# Antibody variants against an archaeal Lrp/AsnC regulator

Our target is an Lrp/AsnC family transcriptional regulator from Archaea.

Target sequence: MVDRASYEGVTAIVGLKIVPGMEDTVCNESGSLAGISHTFKSFGSFDVIVFLTLDHSDVPALLKRLKKVEGVLDVHPLKFVP

Starting antibody Fv, with heavy (HC) and light (LC) chains each numbered sequentially: VH: QVQLQESGPGLVAPSQSLSITCTVSGFSLTSNAVNWVRQPPGKGLEWLGMIKSDGSTAYNSALKSRLSISKDNSKSQVFLKMNSLHTDDTARYYCARQEDNALDYWGQGTTVTVSS VL: DIVLTQSPASLSASVGETVTITCRASGNVQYLLAWYQQKQGKSPQLLVYYAQLLADGVPSRFSGSGSGTQYSLKINSLQPDDFGSYYCQHSYSSPSTFGGGTKLEIK

Every structure and every effect on binding here comes from a computer prediction, and none has been measured.

## 1. HC N101D and LC L32R

Introducing HC N101D and LC L32R sharply lowers predicted affinity. Beforehand, HC N101 in CDR-H3 grazes the target's D74 and V75, and LC L32 in CDR-L1 rests on its P77. Afterwards, no reliable pose emerges. An acid beside an acid could hurt, as could a charge against proline, but we cannot separate the two. We keep the starting design.

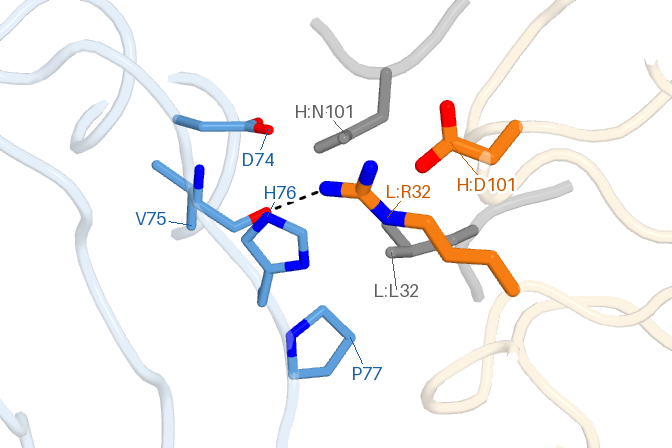
LC L32R and HC N101D near target D74, V75, H76 and P77, with old side chains gray, new ones orange and target residues blue. Each close-up shows one of several predicted models, with close polar atoms joined by dashes; a bond that most other predictions lack is treated as absent in the text.

## 2. HC D100Q

With HC D100Q, the prediction is worse than for the best design so far. This CDR-H3 aspartate forms a salt bridge with the target's K64. Neutral glutamine instead lies against target L78, in a different pose, so the aspartate may help position the antibody. It stays.

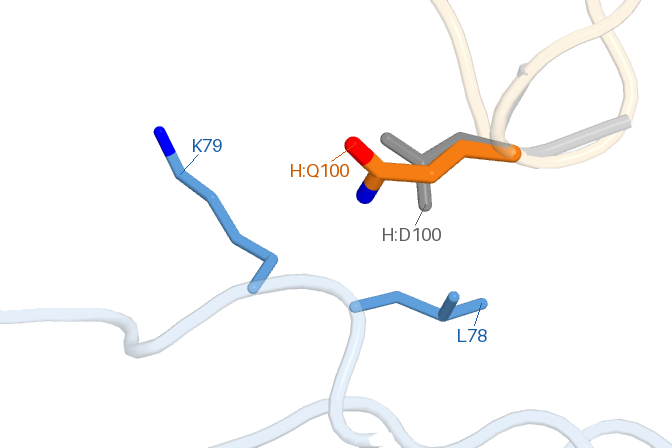
HC D100Q near target L78 and K79, with the old binder laid onto the new pose.

## 3. LC Q52S and LC Y92W

For LC Q52S with LC Y92W, we see a steep decline in predicted affinity. LC Q52 in CDR-L2 hydrogen-bonds to the target's S57 backbone and touches P60. LC Y92 in CDR-L3 lies against target H76 and bonds to it through its own backbone. The variant has no dependable pose. Serine may be too short, or tryptophan too bulky, and we keep neither.

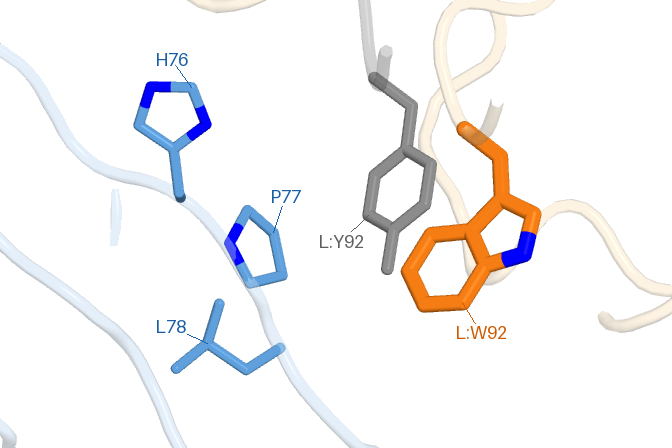
LC Y92W near target H76, P77 and L78.

## 4. HC E99D and LC L32I

The binder with HC E99D and LC L32I is a stronger predicted hit than the best design so far. The shorter acid in CDR-H3 retains the salt bridge to target K67, and isoleucine still covers target P77. Now look around them: HC D100 settles against K67, LC Y50 reaches V75, and LC Y92 hydrogen-bonds to the P77 backbone. Keeping the chemistry while adjusting the shape seems to improve the fit. Neither mutation can claim the credit alone, and both go forward.

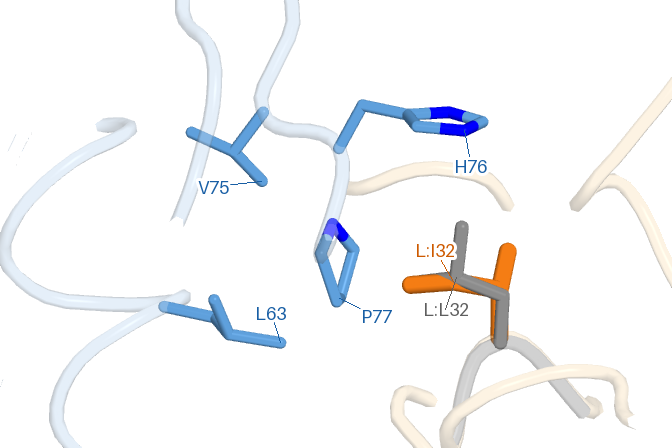
LC L32I near target L63, V75, H76 and P77.

## 5. HC S53K

Against the best design so far, HC S53K comes out far lower for predicted binding. The CDR-H2 serine only brushes target L73, yet with lysine there is no trustworthy pose. Perhaps a long, charged side chain fits badly here, though so light a contact explains little. Serine stays.

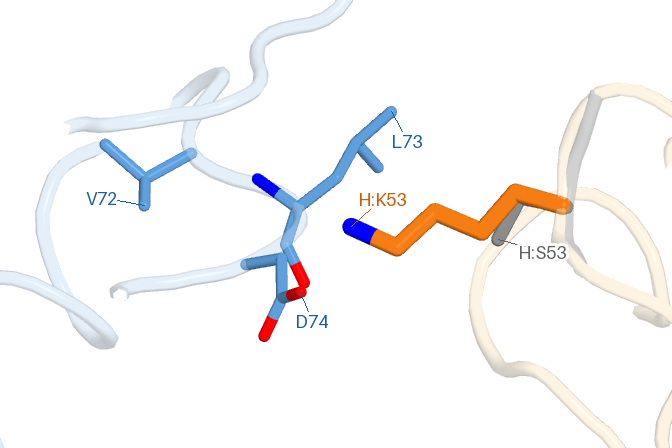
HC S53K near target V72, L73 and D74, with the variant laid onto the earlier pose.

## 6. HC D100S

Putting in HC D100S greatly reduces predicted affinity. The aspartate sits against target K67, and with serine the complex can no longer be placed reliably. Like glutamine, serine removes a negative charge near the target's lysines, a plausible common cause. We retain aspartate.

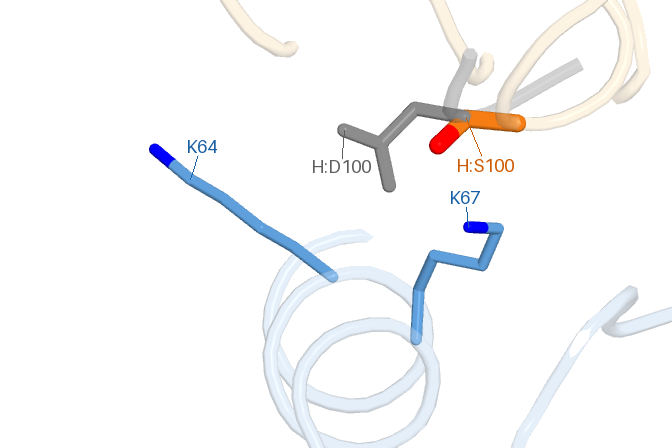
HC D100S near target K64 and K67.

## 7. LC L53F and LC Y92E

LC L53F together with LC Y92E is predicted to bind worse than the best design so far. The pose shifts. In CDR-L2, LC L53 touches target P60 and K64, whereas phenylalanine meets H56, S57, P60 and F80. Glutamate at LC 92 keeps target H76 but loses P77.

Elsewhere, HC D99 trades target K67 for K64, HC D100 leaves K67, and LC Q30 leaves F80, while LC Y31 picks up P77 and L78. The new contacts apparently do not repay the lost ones. We drop both mutations.

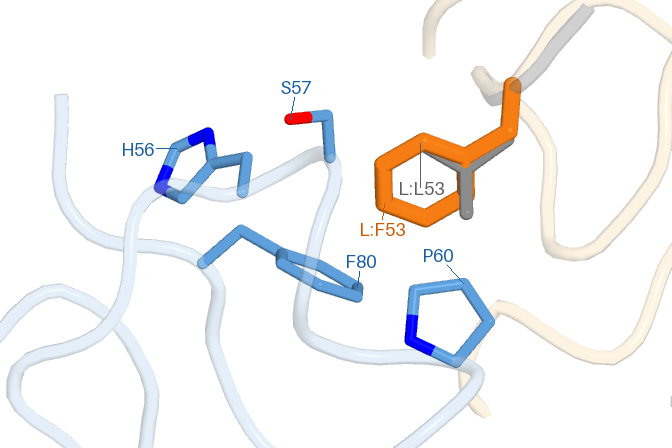
LC L53F near target H56, S57, P60 and F80, with the old binder laid onto the new pose.

## 8. LC I32L and LC Y50D

LC I32L with LC Y50D gives a large fall in predicted affinity. LC I32 sits on target P77, while LC Y50 in CDR-L2 spreads across P60, L63, K64 and V75. The variant yields no convincing pose. Leucine was tolerated in the starting design, so we might suspect the small acid replacing a ring on this largely nonpolar patch, though that change is not isolated. Both are discarded.

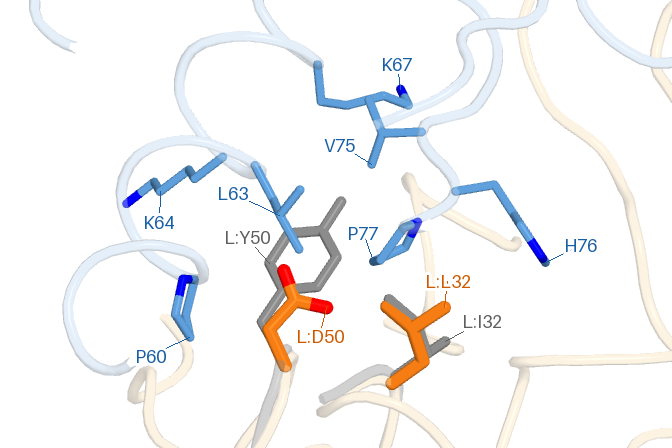
LC Y50D and LC I32L near target P60, L63, K64, K67, V75, H76 and P77, with the variant laid onto the earlier pose.

## 9. LC Y49F

With LC Y49F, the binder is predicted to be stronger than the best design so far. This framework tyrosine both leans on target K64 and hydrogen-bonds to it. Phenylalanine keeps the packing and gives up the bond. Exposed hydrogen bonds compete with water, so the ring may be what matters, although the contacts do not explain the gain. We carry LC F49 forward.

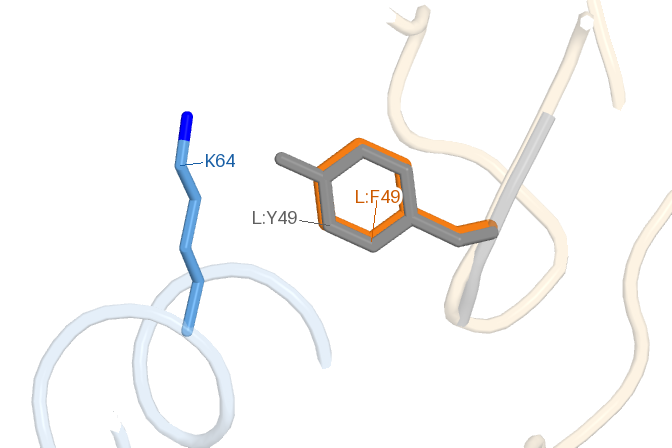
LC Y49F beside target K64.

## 10. LC Y92M

The LC Y92M variant places far below the best design so far for predicted binding. Tyrosine covers target H76 and P77 and hydrogen-bonds to the P77 backbone. Methionine leaves no reliable pose. This time the position changes alone, suggesting that a flexible, greasy chain cannot replace the ring and hydroxyl. Tyrosine stays.

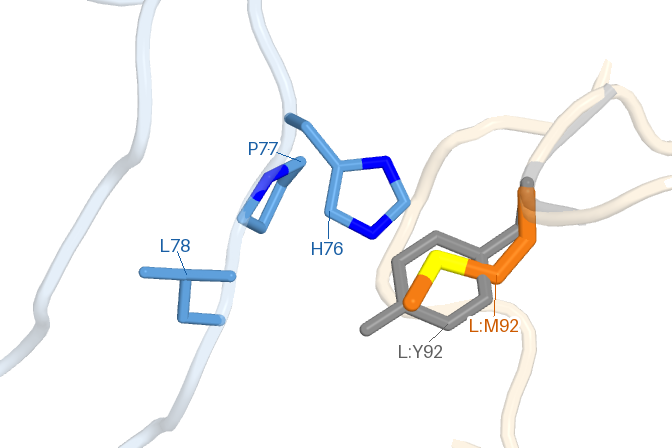
LC Y92M near target H76, P77 and L78, with the variant laid onto the earlier pose.

## 11. LC Q30M

Introducing LC Q30M raises predicted affinity. In CDR-L1, glutamine touches target P77 and F80 and hydrogen-bonds to the L78 backbone. Methionine gives up that bond and nestles against P77, L78 and F80. These are nonpolar residues, so a hydrophobic chain of similar length probably suits them better. We keep LC M30.

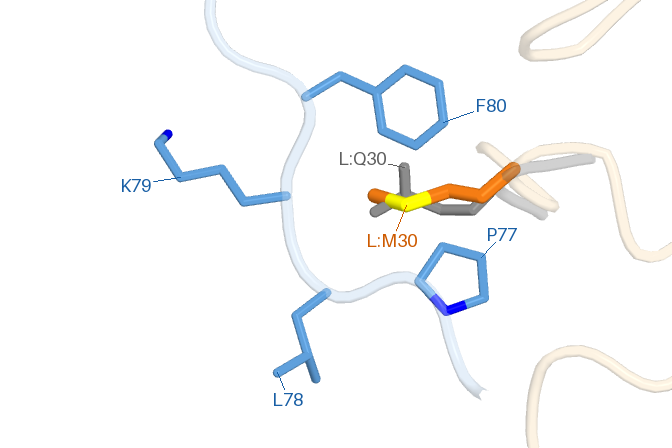
LC Q30M near target P77, L78, K79 and F80.

## 12. HC D100Y and LC Y92V

For HC D100Y plus LC Y92V, the prediction is much worse than for the best design so far. We replace the acid beside target K67 and the ring over H76 and P77, and no credible pose remains. Each position has already proved sensitive alone, so either could be responsible. Neither mutation survives.

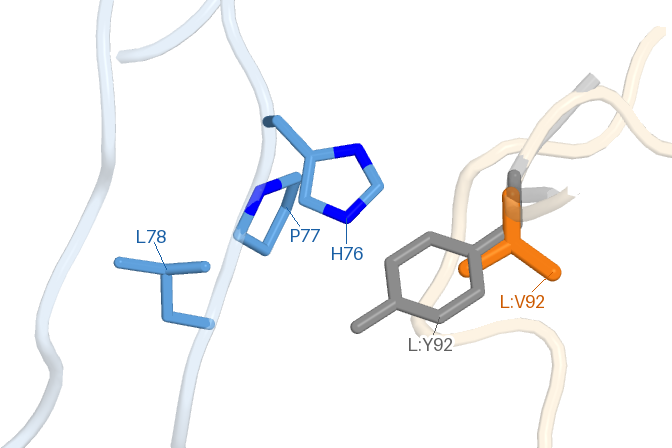
LC Y92V near target H76, P77 and L78, with the variant laid onto the earlier pose.

## 13. HC S31N and LC Y31Q

HC S31N with LC Y31Q brings a major decline in predicted affinity. HC S31 in CDR-H1 just skims target L73. LC Y31 in CDR-L1 fits against target H56, P60 and F80 and hydrogen-bonds to the H56 backbone. The variant's pose is unreliable. Losing the ring looks the likelier cause, but remember that HC S53K also disturbed only a faint contact with L73. We revert both.

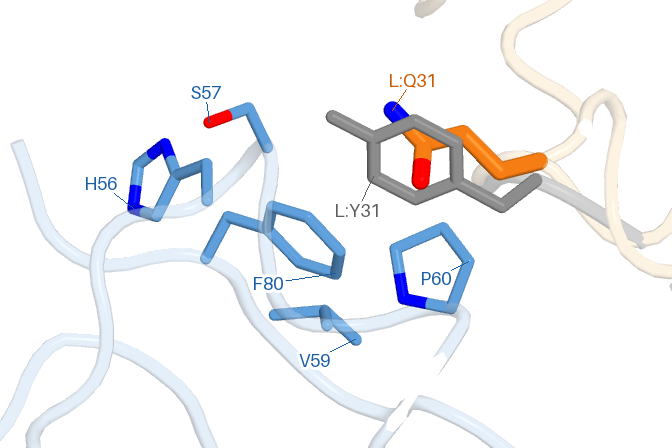
LC Y31Q near target H56, S57, V59, P60 and F80, with the variant laid onto the earlier pose.

## 14. HC D100Q

On the current background, HC D100Q makes a far weaker predicted hit than the best design so far. Aspartate rests against target K67, and glutamine now gives no dependable pose, where earlier it gave a different one. Again, the missing charge may be the problem. Aspartate remains.

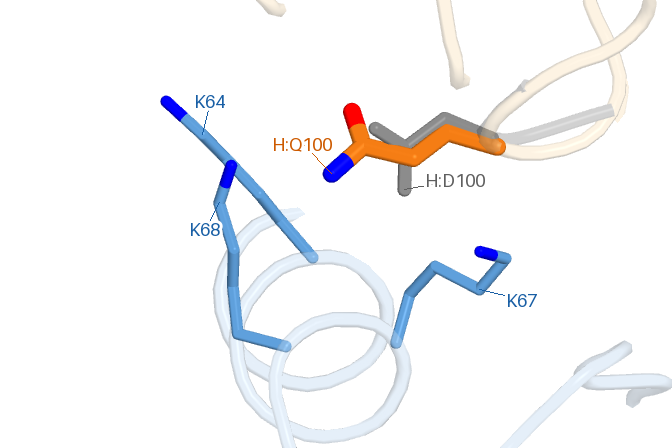
HC D100Q near target K64, K67 and K68, with the variant laid onto the earlier pose.

## 15. HC N101Y

Compared with the best design so far, HC N101Y stands much lower for predicted binding. Asparagine here hydrogen-bonds to the target's V75 backbone. Tyrosine does too, and adds packing on V75. But HC D100 loses target K67, LC M30 loses L78, and LC Y50 loses V75. The larger side chain seems to unseat other parts of the interface, so asparagine stays.

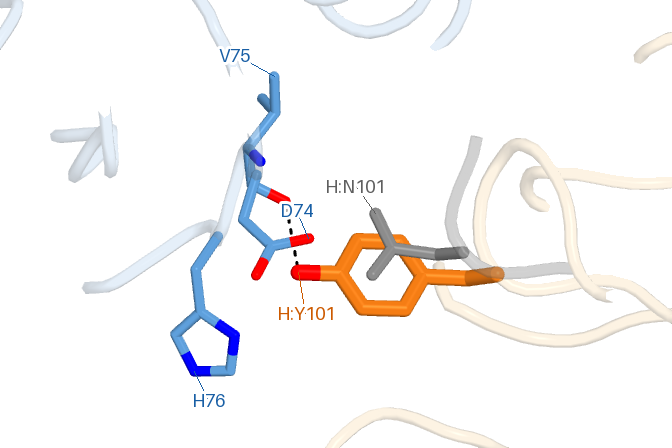
HC N101Y near target D74, V75 and H76.

## 16. LC I32Y

Introducing LC I32Y cuts predicted affinity sharply. Isoleucine touches target P77, while tyrosine also reaches L63 and hydrogen-bonds to the V75 backbone. Meanwhile, HC D99 loses its salt bridge to target K67, HC N101 loses its bond to V75, and HC D100 leaves K67 for a salt bridge with K64. The ring apparently gains its contacts at the expense of CDR-H3. We keep isoleucine.

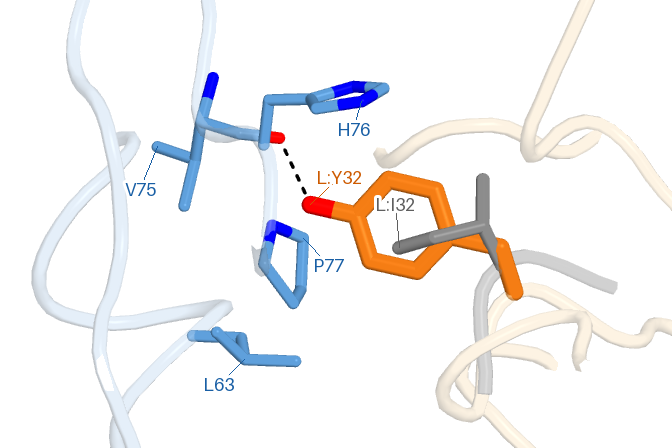
LC I32Y near target L63, V75, H76 and P77.

## What this target wants from a binder

The best design overall is variant 11, carrying HC E99D, LC L32I, LC Y49F and LC Q30M. It is predicted to bind far better than the starting design, with a confidently modelled interface.

Final sequences: VH: QVQLQESGPGLVAPSQSLSITCTVSGFSLTSNAVNWVRQPPGKGLEWLGMIKSDGSTAYNSALKSRLSISKDNSKSQVFLKMNSLHTDDTARYYCARQDDNALDYWGQGTTVTVSS VL: DIVLTQSPASLSASVGETVTITCRASGNVMYILAWYQQKQGKSPQLLVFYAQLLADGVPSRFSGSGSGTQYSLKINSLQPDDFGSYYCQHSYSSPSTFGGGTKLEIK

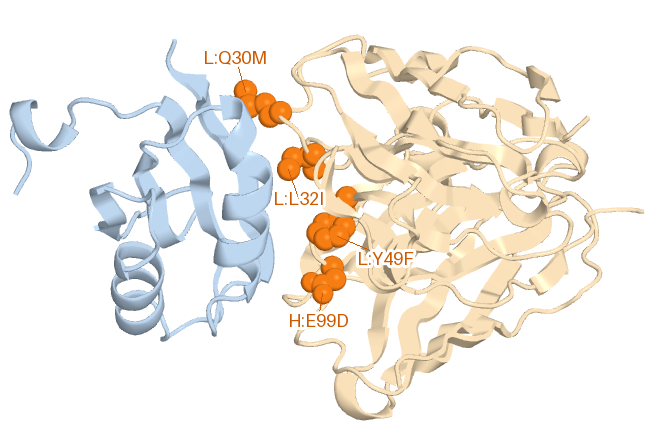
The final complex, with the target pale blue, the binder pale orange and side chains that differ from the start as orange spheres.

On the target's helix, the predictions favor aspartates at HC 99 and HC 100 beside K67, and phenylalanine at LC 49 against K64. LC Y31, LC Y50, LC Q52 and LC L53 cover the surface around target P60, although their replacements were only tested alongside other mutations.

Along the target's strand from V75 to F80, the predictions favor methionine at LC 30, a compact aliphatic residue at LC 32, tyrosine at LC 92, and asparagine at HC 101 bonding to the V75 backbone.

They argue against neutralizing HC D100, replacing LC Y92, putting lysine at HC 53, or forcing tyrosine into LC 32 or HC 101. In these models, an extra contact is a poor bargain when it disrupts those already in place.